Side-chain preferences of a minibinder against a COA8 family protein

The surface that the binder covers has two parts: an extended loop of mixed charged and nonpolar residues, and a helical face rich in aromatic side chains. It belongs to the mitochondrial COA8 family protein CG14806 from Rhabditida, and the binder is an 81-residue miniprotein. All structures and effects on binding described here are computed predictions, not measurements.

Target sequence: MCIHDDQIRMDRRYDWVGPPHPVSKIRPIKLRRVDNESDLERQYREAREELNRWNSAFWAKHNSLFDTKKAEFVEQRKKELGRIEQISANDLSVFYKQFLDSQYTSMMAYNKAHNLSAFYIIPCSYM

Starting binder sequence: QKTKKEKKKRWRRVKDSPNALINIEVAYISYQKLFLQKDKLIVILNSGDSKNKKKIKKLIKKVEKAMEELDELVEDLEEDE

Co-folded model of the target and the binder:
């Protein structure tokens, strides 16, 4: 069987973008490696790749929670209506507002951390 | 062609143009931010007596169009080997 680690098969002289994460839809990246890479160049490359993974993880968690909370809202609303009826646009607006409000703090923390990142992700302070 | 979907499911070389990788990263972040703005506009549209419902609907469609264009930009920046 051929090697399944795409990192080994990718020509390091080029930048690469991988398949989209199934939930976040963000594609992982792999930066090229220059000959005689300095420690600073390595730290920059690793920080960029880690930031990409961090973004993918955040949006995957956010999107999964959105889907779960939307399904719970729709189920509860259908019980309140007492029959098989389509959820209205107004009902969906109530859900969207509730969800956005519930995620305000996490979205503010995400934006702050993303704006501050240059080379490193600080997972302990965010998680 | 049958390989278009297979090509999207594999690692692809970023085009050898200036800023291609940076533009792909900006496009993903911009897409997520536009999606959030679309949600906010939908809340405003459905919250009641907005005098500007027609303008808000037009804005929502412009945001959707921009999101489509960002998807196309990403595809244009990822190419064969």
């Amino acid at each position: 069987m051929c090697i399944h680690d795409d990192q080994i098969r990718m020509d390091r002289r080029y930048d690469w973008v991988g398949p989209p994460h199934p939930v976040s839809k963000i594609r992982p990246i792999k930066l090229r490696r220059v000959d005689n890479e300095s420690d600073l160049e390595r730290q920059y490359r690793e920080a960029r790749e880690e930031l990409n993974r961090w973004n993918s993880a955040f949006w995957a968690k956010h999107n999964s929670l959105f889907d779960t909370k939307k399904a719970e809202f729709v189920e509860q609303r259908k019980k309140e209506l007492g029959r098989i009826e389509q959820i209205s646009a107004n009902d969906l607006s109530v859900f969207y507002k509730q969800f956005l409000d519930s995620q305000y703090t996490s979205m503010m923390a995400y934006n702050k951390a993303h704006n501050l990142s240059a080379f490193y992700i600080i997972p302990c302070s965010y998680m | 062609q049958k390989t278009k979907k297979e090509k999207k499911k594999r690692w692809r070389r970023v085009k050898d143009s200036p800023n291609a990788l940076i533009n792909i990263e900006v496009a993903y972040i911009s897409y997520q931010k536009l999606f959030l703005q679309k949600d906010k506009l939908i809340v405003i549209l459905n919250s009641g007596d907005s005098k500007n419902k027609k303008k808000i609907k037009k804005l929502i469609k412009k945001v959707e169009k921009a999101m489509e264009e960002l998807d196309e930009l990403v595809e244009d920046l990822e190419e064969d080997e």

Each variant is made from, and compared with, the best design so far, called the incumbent.

Y28E, in the binder's first helix, is predicted to be very helpful. Tyr28 simply rests against target Arg27, whereas Glu28 forms a salt bridge with it, hydrogen bonds to its backbone and touches target Ile26. The gain plausibly comes from a carboxylate that satisfies both a positive charge and a backbone donor in the target loop. This variant becomes the incumbent.

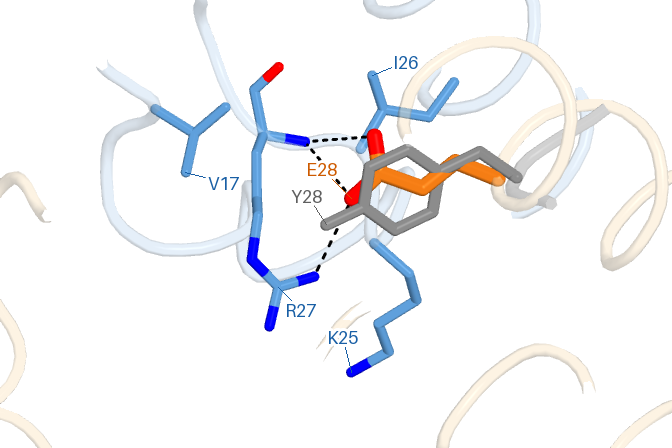
Y28E beside target Lys25, Ile26 and Arg27, with the old side chain in gray, the new one in orange and target residues in blue. Throughout, dashed lines are the polar contacts of just the one model drawn; the text goes by what most predictions agree on, which may be fewer bonds.

R12L with R13M, in the binder's N-terminal loop, is predicted to be very harmful. Leu12 keeps the backbone hydrogen bond to target Val17, and Met13 lies against target Tyr14 and Trp16 as Arg13 does. Elsewhere, binder Asp16 loses its salt bridge to target Arg32, and binder Ile24 leaves target Val17. Arginine may suit the aromatic rings better through cation–π attraction, but the two mutations cannot be judged separately. Neither is kept.

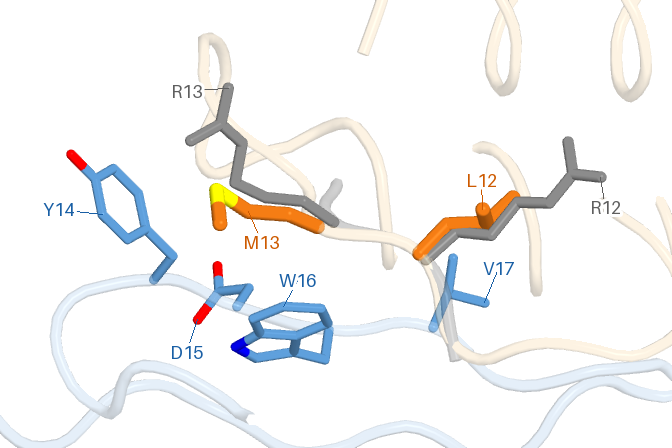
R12L and R13M with target Tyr14, Asp15, Trp16 and Val17.

R12A with R13G is predicted to be harmful and is set aside. The backbone bond to target Val17 again survives, but Gly13 only grazes target Asp15 and Trp16. Lost aromatic contact and a more flexible loop could account for the decline, although the contacts do not explain why this pair costs less than leucine and methionine.

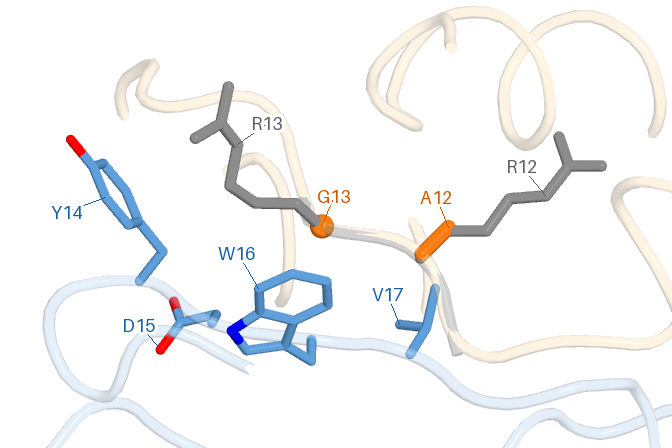
R12A and R13G with target Tyr14, Asp15, Trp16 and Val17.

I42W, late in the first helix, is predicted to be harmless, and the incumbent stands. Ile42 touches target Tyr96; tryptophan keeps that contact and also reaches target Ala89. Covering this extra surface apparently adds little.

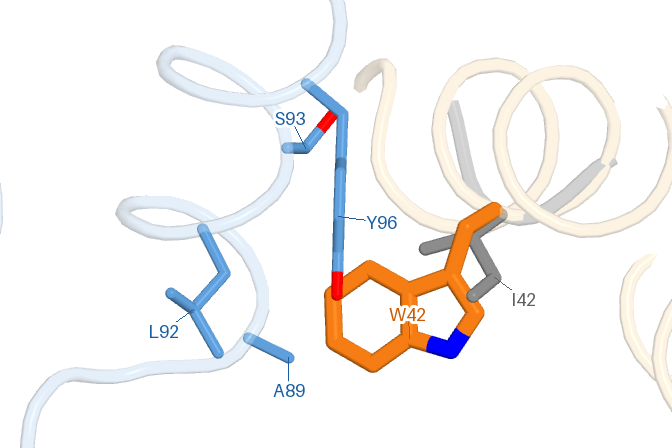
I42W with target Ala89, Leu92, Ser93 and Tyr96.

The charge reversal E25K, in the first helix, is predicted to be neutral. Glu25 touches target Ile29 and forms a salt bridge with Arg48, while Lys25 instead hydrogen bonds to target Asn52 and the backbone of Arg27. These new bonds may offset the losses, which extend to contacts made by binder Asp16 and Leu21. Glu25 stays.

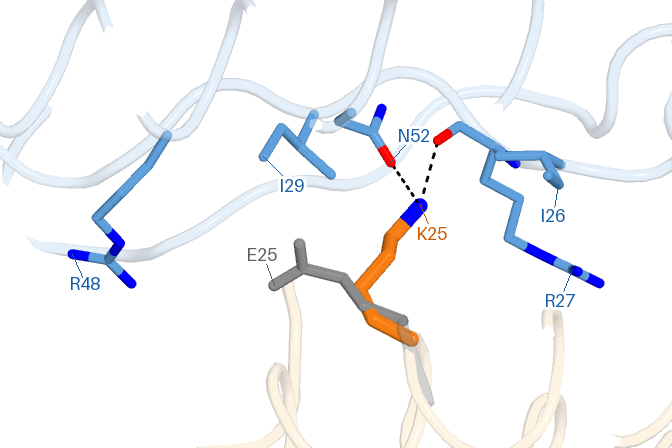
E25K with target Arg27, Ile29, Arg48 and Asn52.

Together, V14T in the loop and L36F in the first helix are predicted to be harmless but bring no gain. Thr14 retains the backbone bond to target Asp15 and loses contact with Trp16. Phe36 exchanges the leucine's partners, target Leu100 and Met107, for Trp59, His62, Phe66 and Phe99, while binder Gln32 loses its hydrogen bond to target Ser24. Gains and losses may cancel, and the pair is not carried forward.

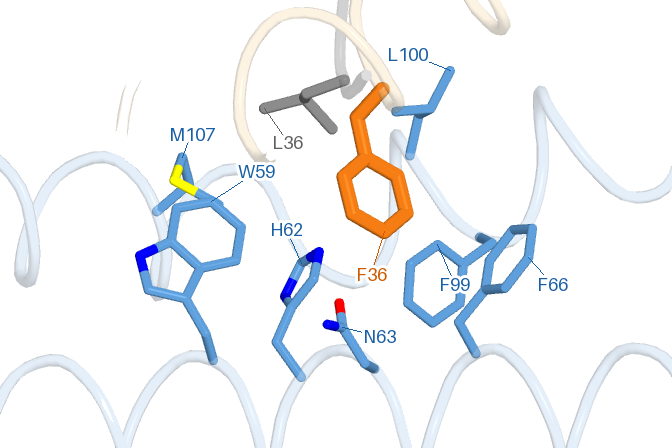
L36F among target Trp59, His62, Phe66, Phe99, Leu100 and Met107.

W11Y with E78Q, in loops at opposite ends of the binder, is predicted to be helpful. Tyr11 keeps the tryptophan's contacts with target Met10, Trp16, Val17, Gly18, Pro28 and Lys30, but not those with Pro19 and Ile29. Gln78 gives up the glutamate's salt bridge to target Arg27 and settles against Val17. With binder Glu28 already paired to Arg27, another acid there may be dispensable, though the contacts offer no clear reason for the gain. Both mutations enter the incumbent.

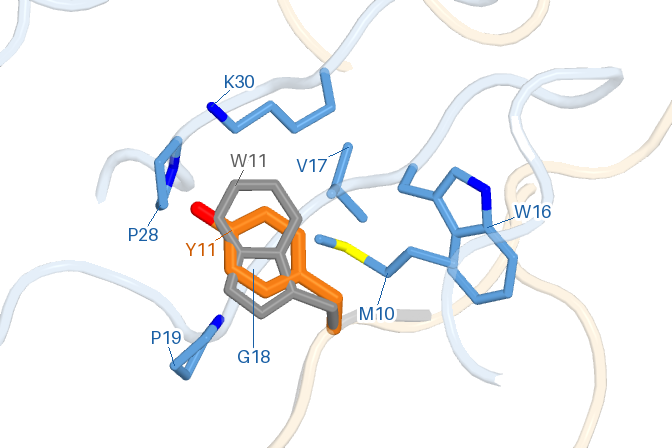
W11Y with target Met10, Trp16, Val17, Pro28 and Lys30.

For Q32N, midway along the first helix, the prediction is no change. Like the glutamine, Asn32 lies against target Trp59 and hydrogen bonds to Asn63 and the backbone of Ser24. The shorter amide seems equally able to link the target's loop and helical face, and Gln32 remains.

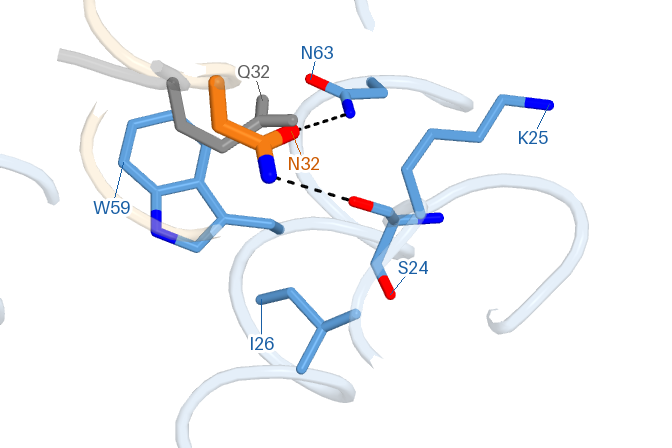
Q32N with target Ser24, Trp59 and Asn63.

I22W with I29G, both in the first helix, is predicted to be harmful. Trp22 only brushes target Arg48, as Ile22 does, while Gly29 loses the isoleucine's contact with target Asn55. Binder Ile24, Glu25 and Lys33 also lose contacts. Glycine may both leave a gap and loosen the helix, but a cost from the bulky tryptophan cannot be excluded. The incumbent is retained.

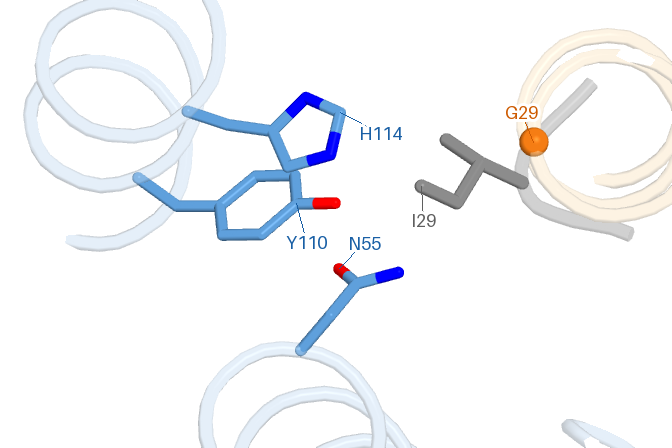
I29G with target Asn55, Tyr110 and His114.

Combining R12L with E28S is predicted to be harmful, and neither is adopted. Leu12 preserves the backbone bond to target Val17. Ser28 scarcely reaches target Ile26 and lacks both the salt bridge and the backbone hydrogen bond that Glu28 makes with Arg27. That loss is a natural explanation, but R12L also appears in an earlier harmful pair and may contribute.

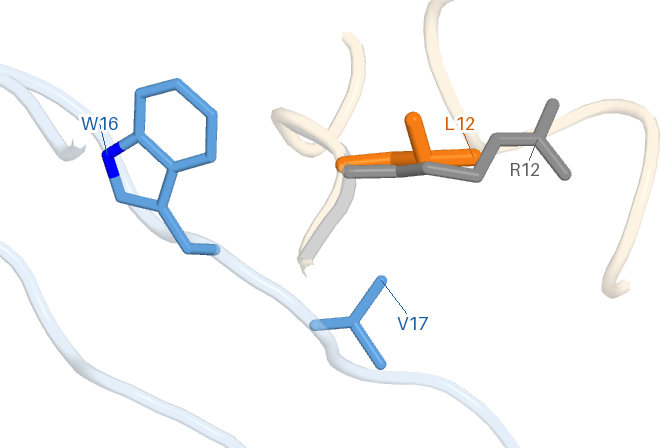
R12L with target Trp16 and Val17.

D39L, in the first helix, is predicted to be helpful. Asp39 holds a charge against the ring of target Tyr96, whereas Leu39 contacts both Tyr96 and Phe66. Nearby, binder Phe35 now meets target Phe66, binder Leu36 reaches target His62, and binder Lys33 hydrogen bonds to target Asn111. Leucine probably suits this aromatic patch because it covers nonpolar surface without the cost of stripping water from a carboxylate. The variant becomes the incumbent.

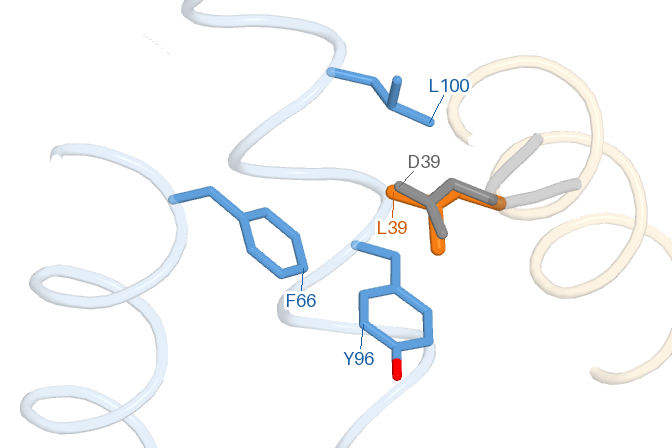
D39L with target Phe66, Tyr96 and Leu100.

Q78I is predicted to be harmless, without displacing the incumbent. Isoleucine keeps the glutamine's contact with target Val17 and adds Arg27, but binder Ile24 and Val74 lose their respective contacts with those residues. Binder Arg12 also comes close to the like charge of target Arg27. The contacts appear to be redistributed with no net benefit.

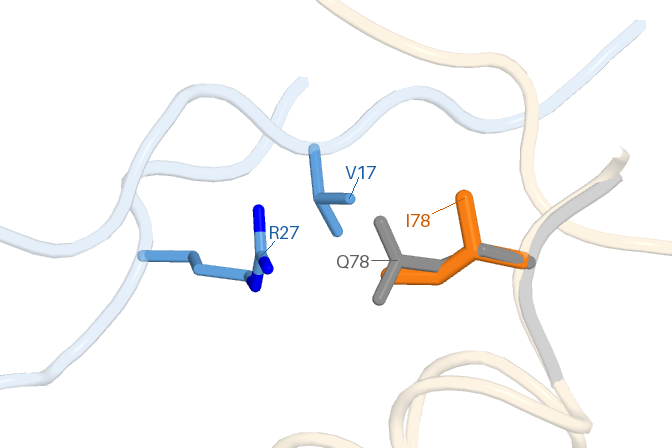
Q78I with target Val17 and Arg27.

Q32N paired with N46Y is predicted to make no real difference. Asn32 reproduces the glutamine's hydrogen bonds. At the far end of the first helix, Tyr46 extends the asparagine's contact with target Ser93 to Ala89 and Asn90, while binder Leu36 loses target Met107. As at position 42, extra bulk near this edge seems to earn little, and the pair is dropped.

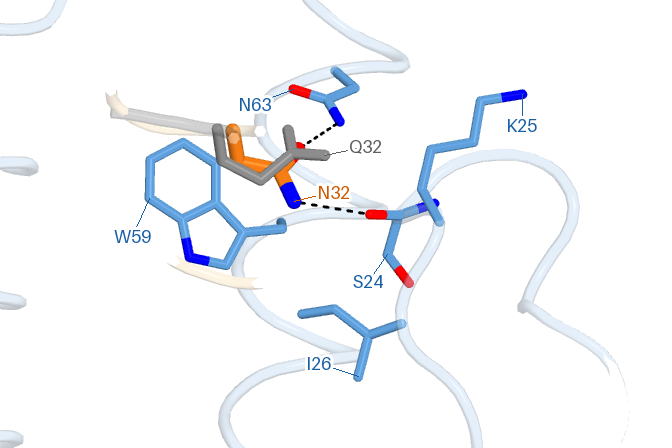
Q32N with target Ser24, Lys25, Ile26, Trp59 and Asn63.

L21V, early in the first helix, is predicted to be harmless. Valine touches the same target residues as leucine, namely Asp15, Ile29 and Leu31, which suggests that a smaller aliphatic group suffices here. With nothing gained overall, Leu21 is kept.

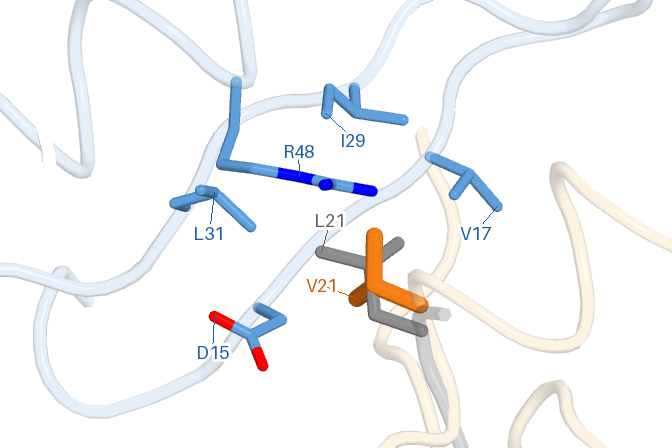
L21V with target Asp15, Ile29 and Leu31.

One helical turn along, I24V is predicted to be neutral. Ile24 sits against target Val17, which the shorter valine hardly reaches. This contact appears dispensable, perhaps because binder Tyr11, Val14 and Gln78 also cover that residue. The incumbent is unchanged.

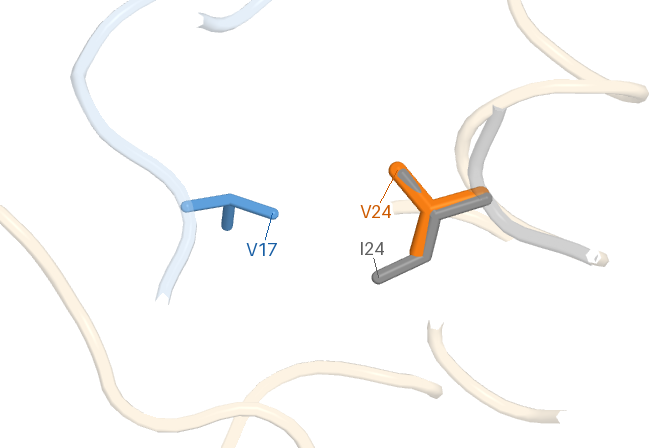
I24V with target Val17.

Y11W with Q32N is predicted to be harmless and is not carried forward. The restored tryptophan adds target Ile29 and Lys30 to the contacts that tyrosine makes in the incumbent, and Asn32 keeps the glutamine's partners. Since Q32N alone is neutral in an earlier variant, the two rings look interchangeable at position 11. This points indirectly to E78Q as the source of the earlier joint gain, although it is never tested alone.

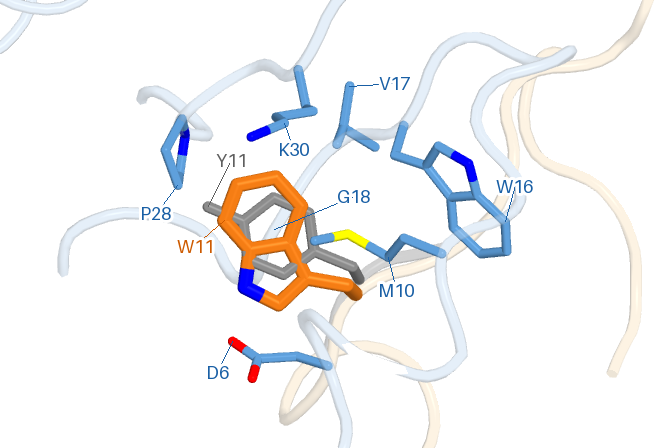
Y11W with target Met10, Trp16, Val17, Pro28 and Lys30.

E28D leaves predicted binding about the same. Aspartate keeps the glutamate's contact with target Ile26, along with the salt bridge and backbone hydrogen bond to Arg27, although binder Glu75 loses its own salt bridge to that arginine. The carboxylate therefore seems to matter more than the length of the side chain carrying it. Glu28 stays.

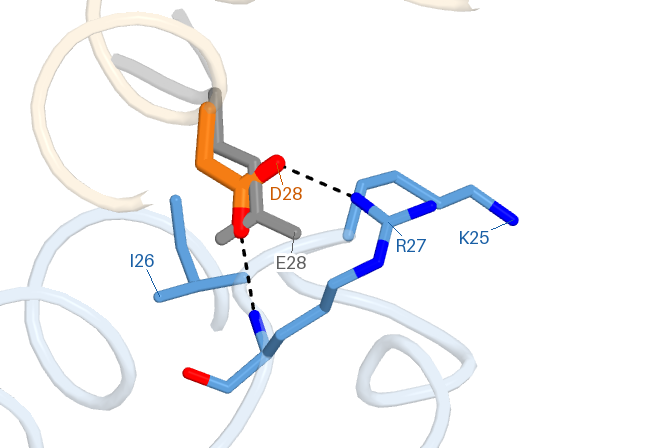
E28D with target Lys25, Ile26 and Arg27.

D16N, in the loop before the first helix, is predicted to be harmless. Asp16 forms a salt bridge with target Arg32, whereas Asn16 makes only glancing contact. The bridge seems to contribute little, so its loss alone is unlikely to explain the large cost of R12L with R13M. The incumbent stands.

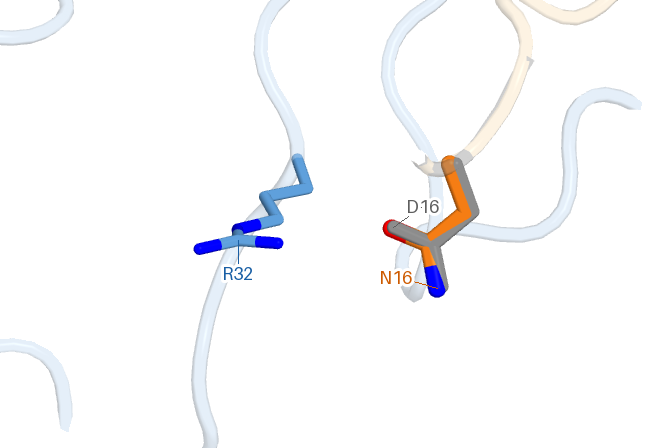
D16N with target Arg32.

I42E is predicted to be neutral and is not adopted. Glutamate lies against target Tyr96 as isoleucine does, and binder Asn46 gains a contact with target Asn90. Position 42 thus accepts aliphatic, aromatic and acidic side chains, perhaps because it is more open to solvent than position 39.

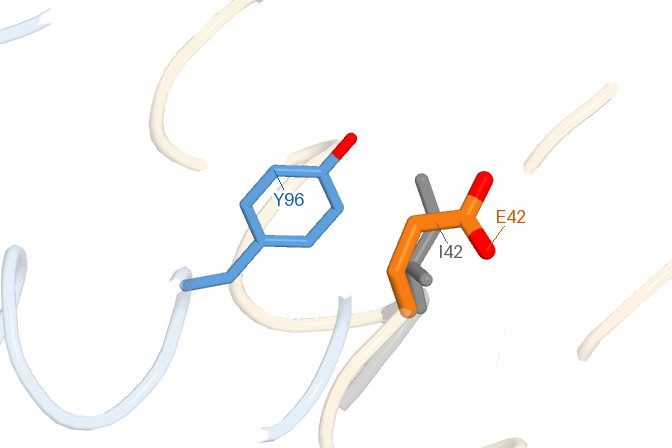
I42E with target Tyr96.

The best design overall is the incumbent established by D39L, which also carries Y28E, W11Y and E78Q. It is predicted to bind far better than the starting design, and its interface is modelled with confidence.

Final binder sequence: QKTKKEKKKRYRRVKDSPNALINIEVAEISYQKLFLQKLKLIVILNSGDSKNKKKIKKLIKKVEKAMEELDELVEDLQEDE

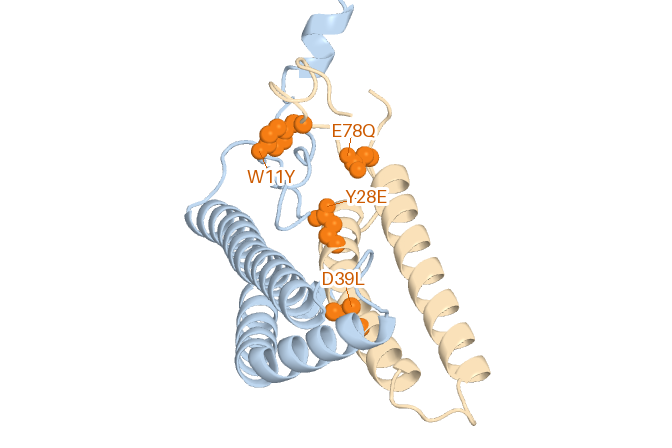
The final complex, with the target in pale blue, the binder in pale orange and the side chains that differ from the start as orange spheres.

Against this target, the predictions most clearly favor an acid at binder position 28, either glutamate or aspartate, to engage both the charge and the backbone of target Arg27. They also favor nonpolar leucine over aspartate at position 39, against target Phe66 and Tyr96. Along the target loop, the favored binder has an aromatic ring at 11, backbone hydrogen bonds from 12 and 14, the arginine pair at 12 and 13 and, less certainly, an uncharged residue at 78. An aliphatic side chain at 21, an amide at 32 and a large nonpolar group at 36 complete the modelled interface, each tolerating the similar residue tried.

The substitutions tried at binder positions 16, 24, 25, 42 and 46 make little predicted difference, even when they add contacts or remove a salt bridge. The changes to avoid are known only as pairs: replacing both loop arginines, removing the acid at 28 together with Arg12, and placing glycine at 29 together with tryptophan at 22.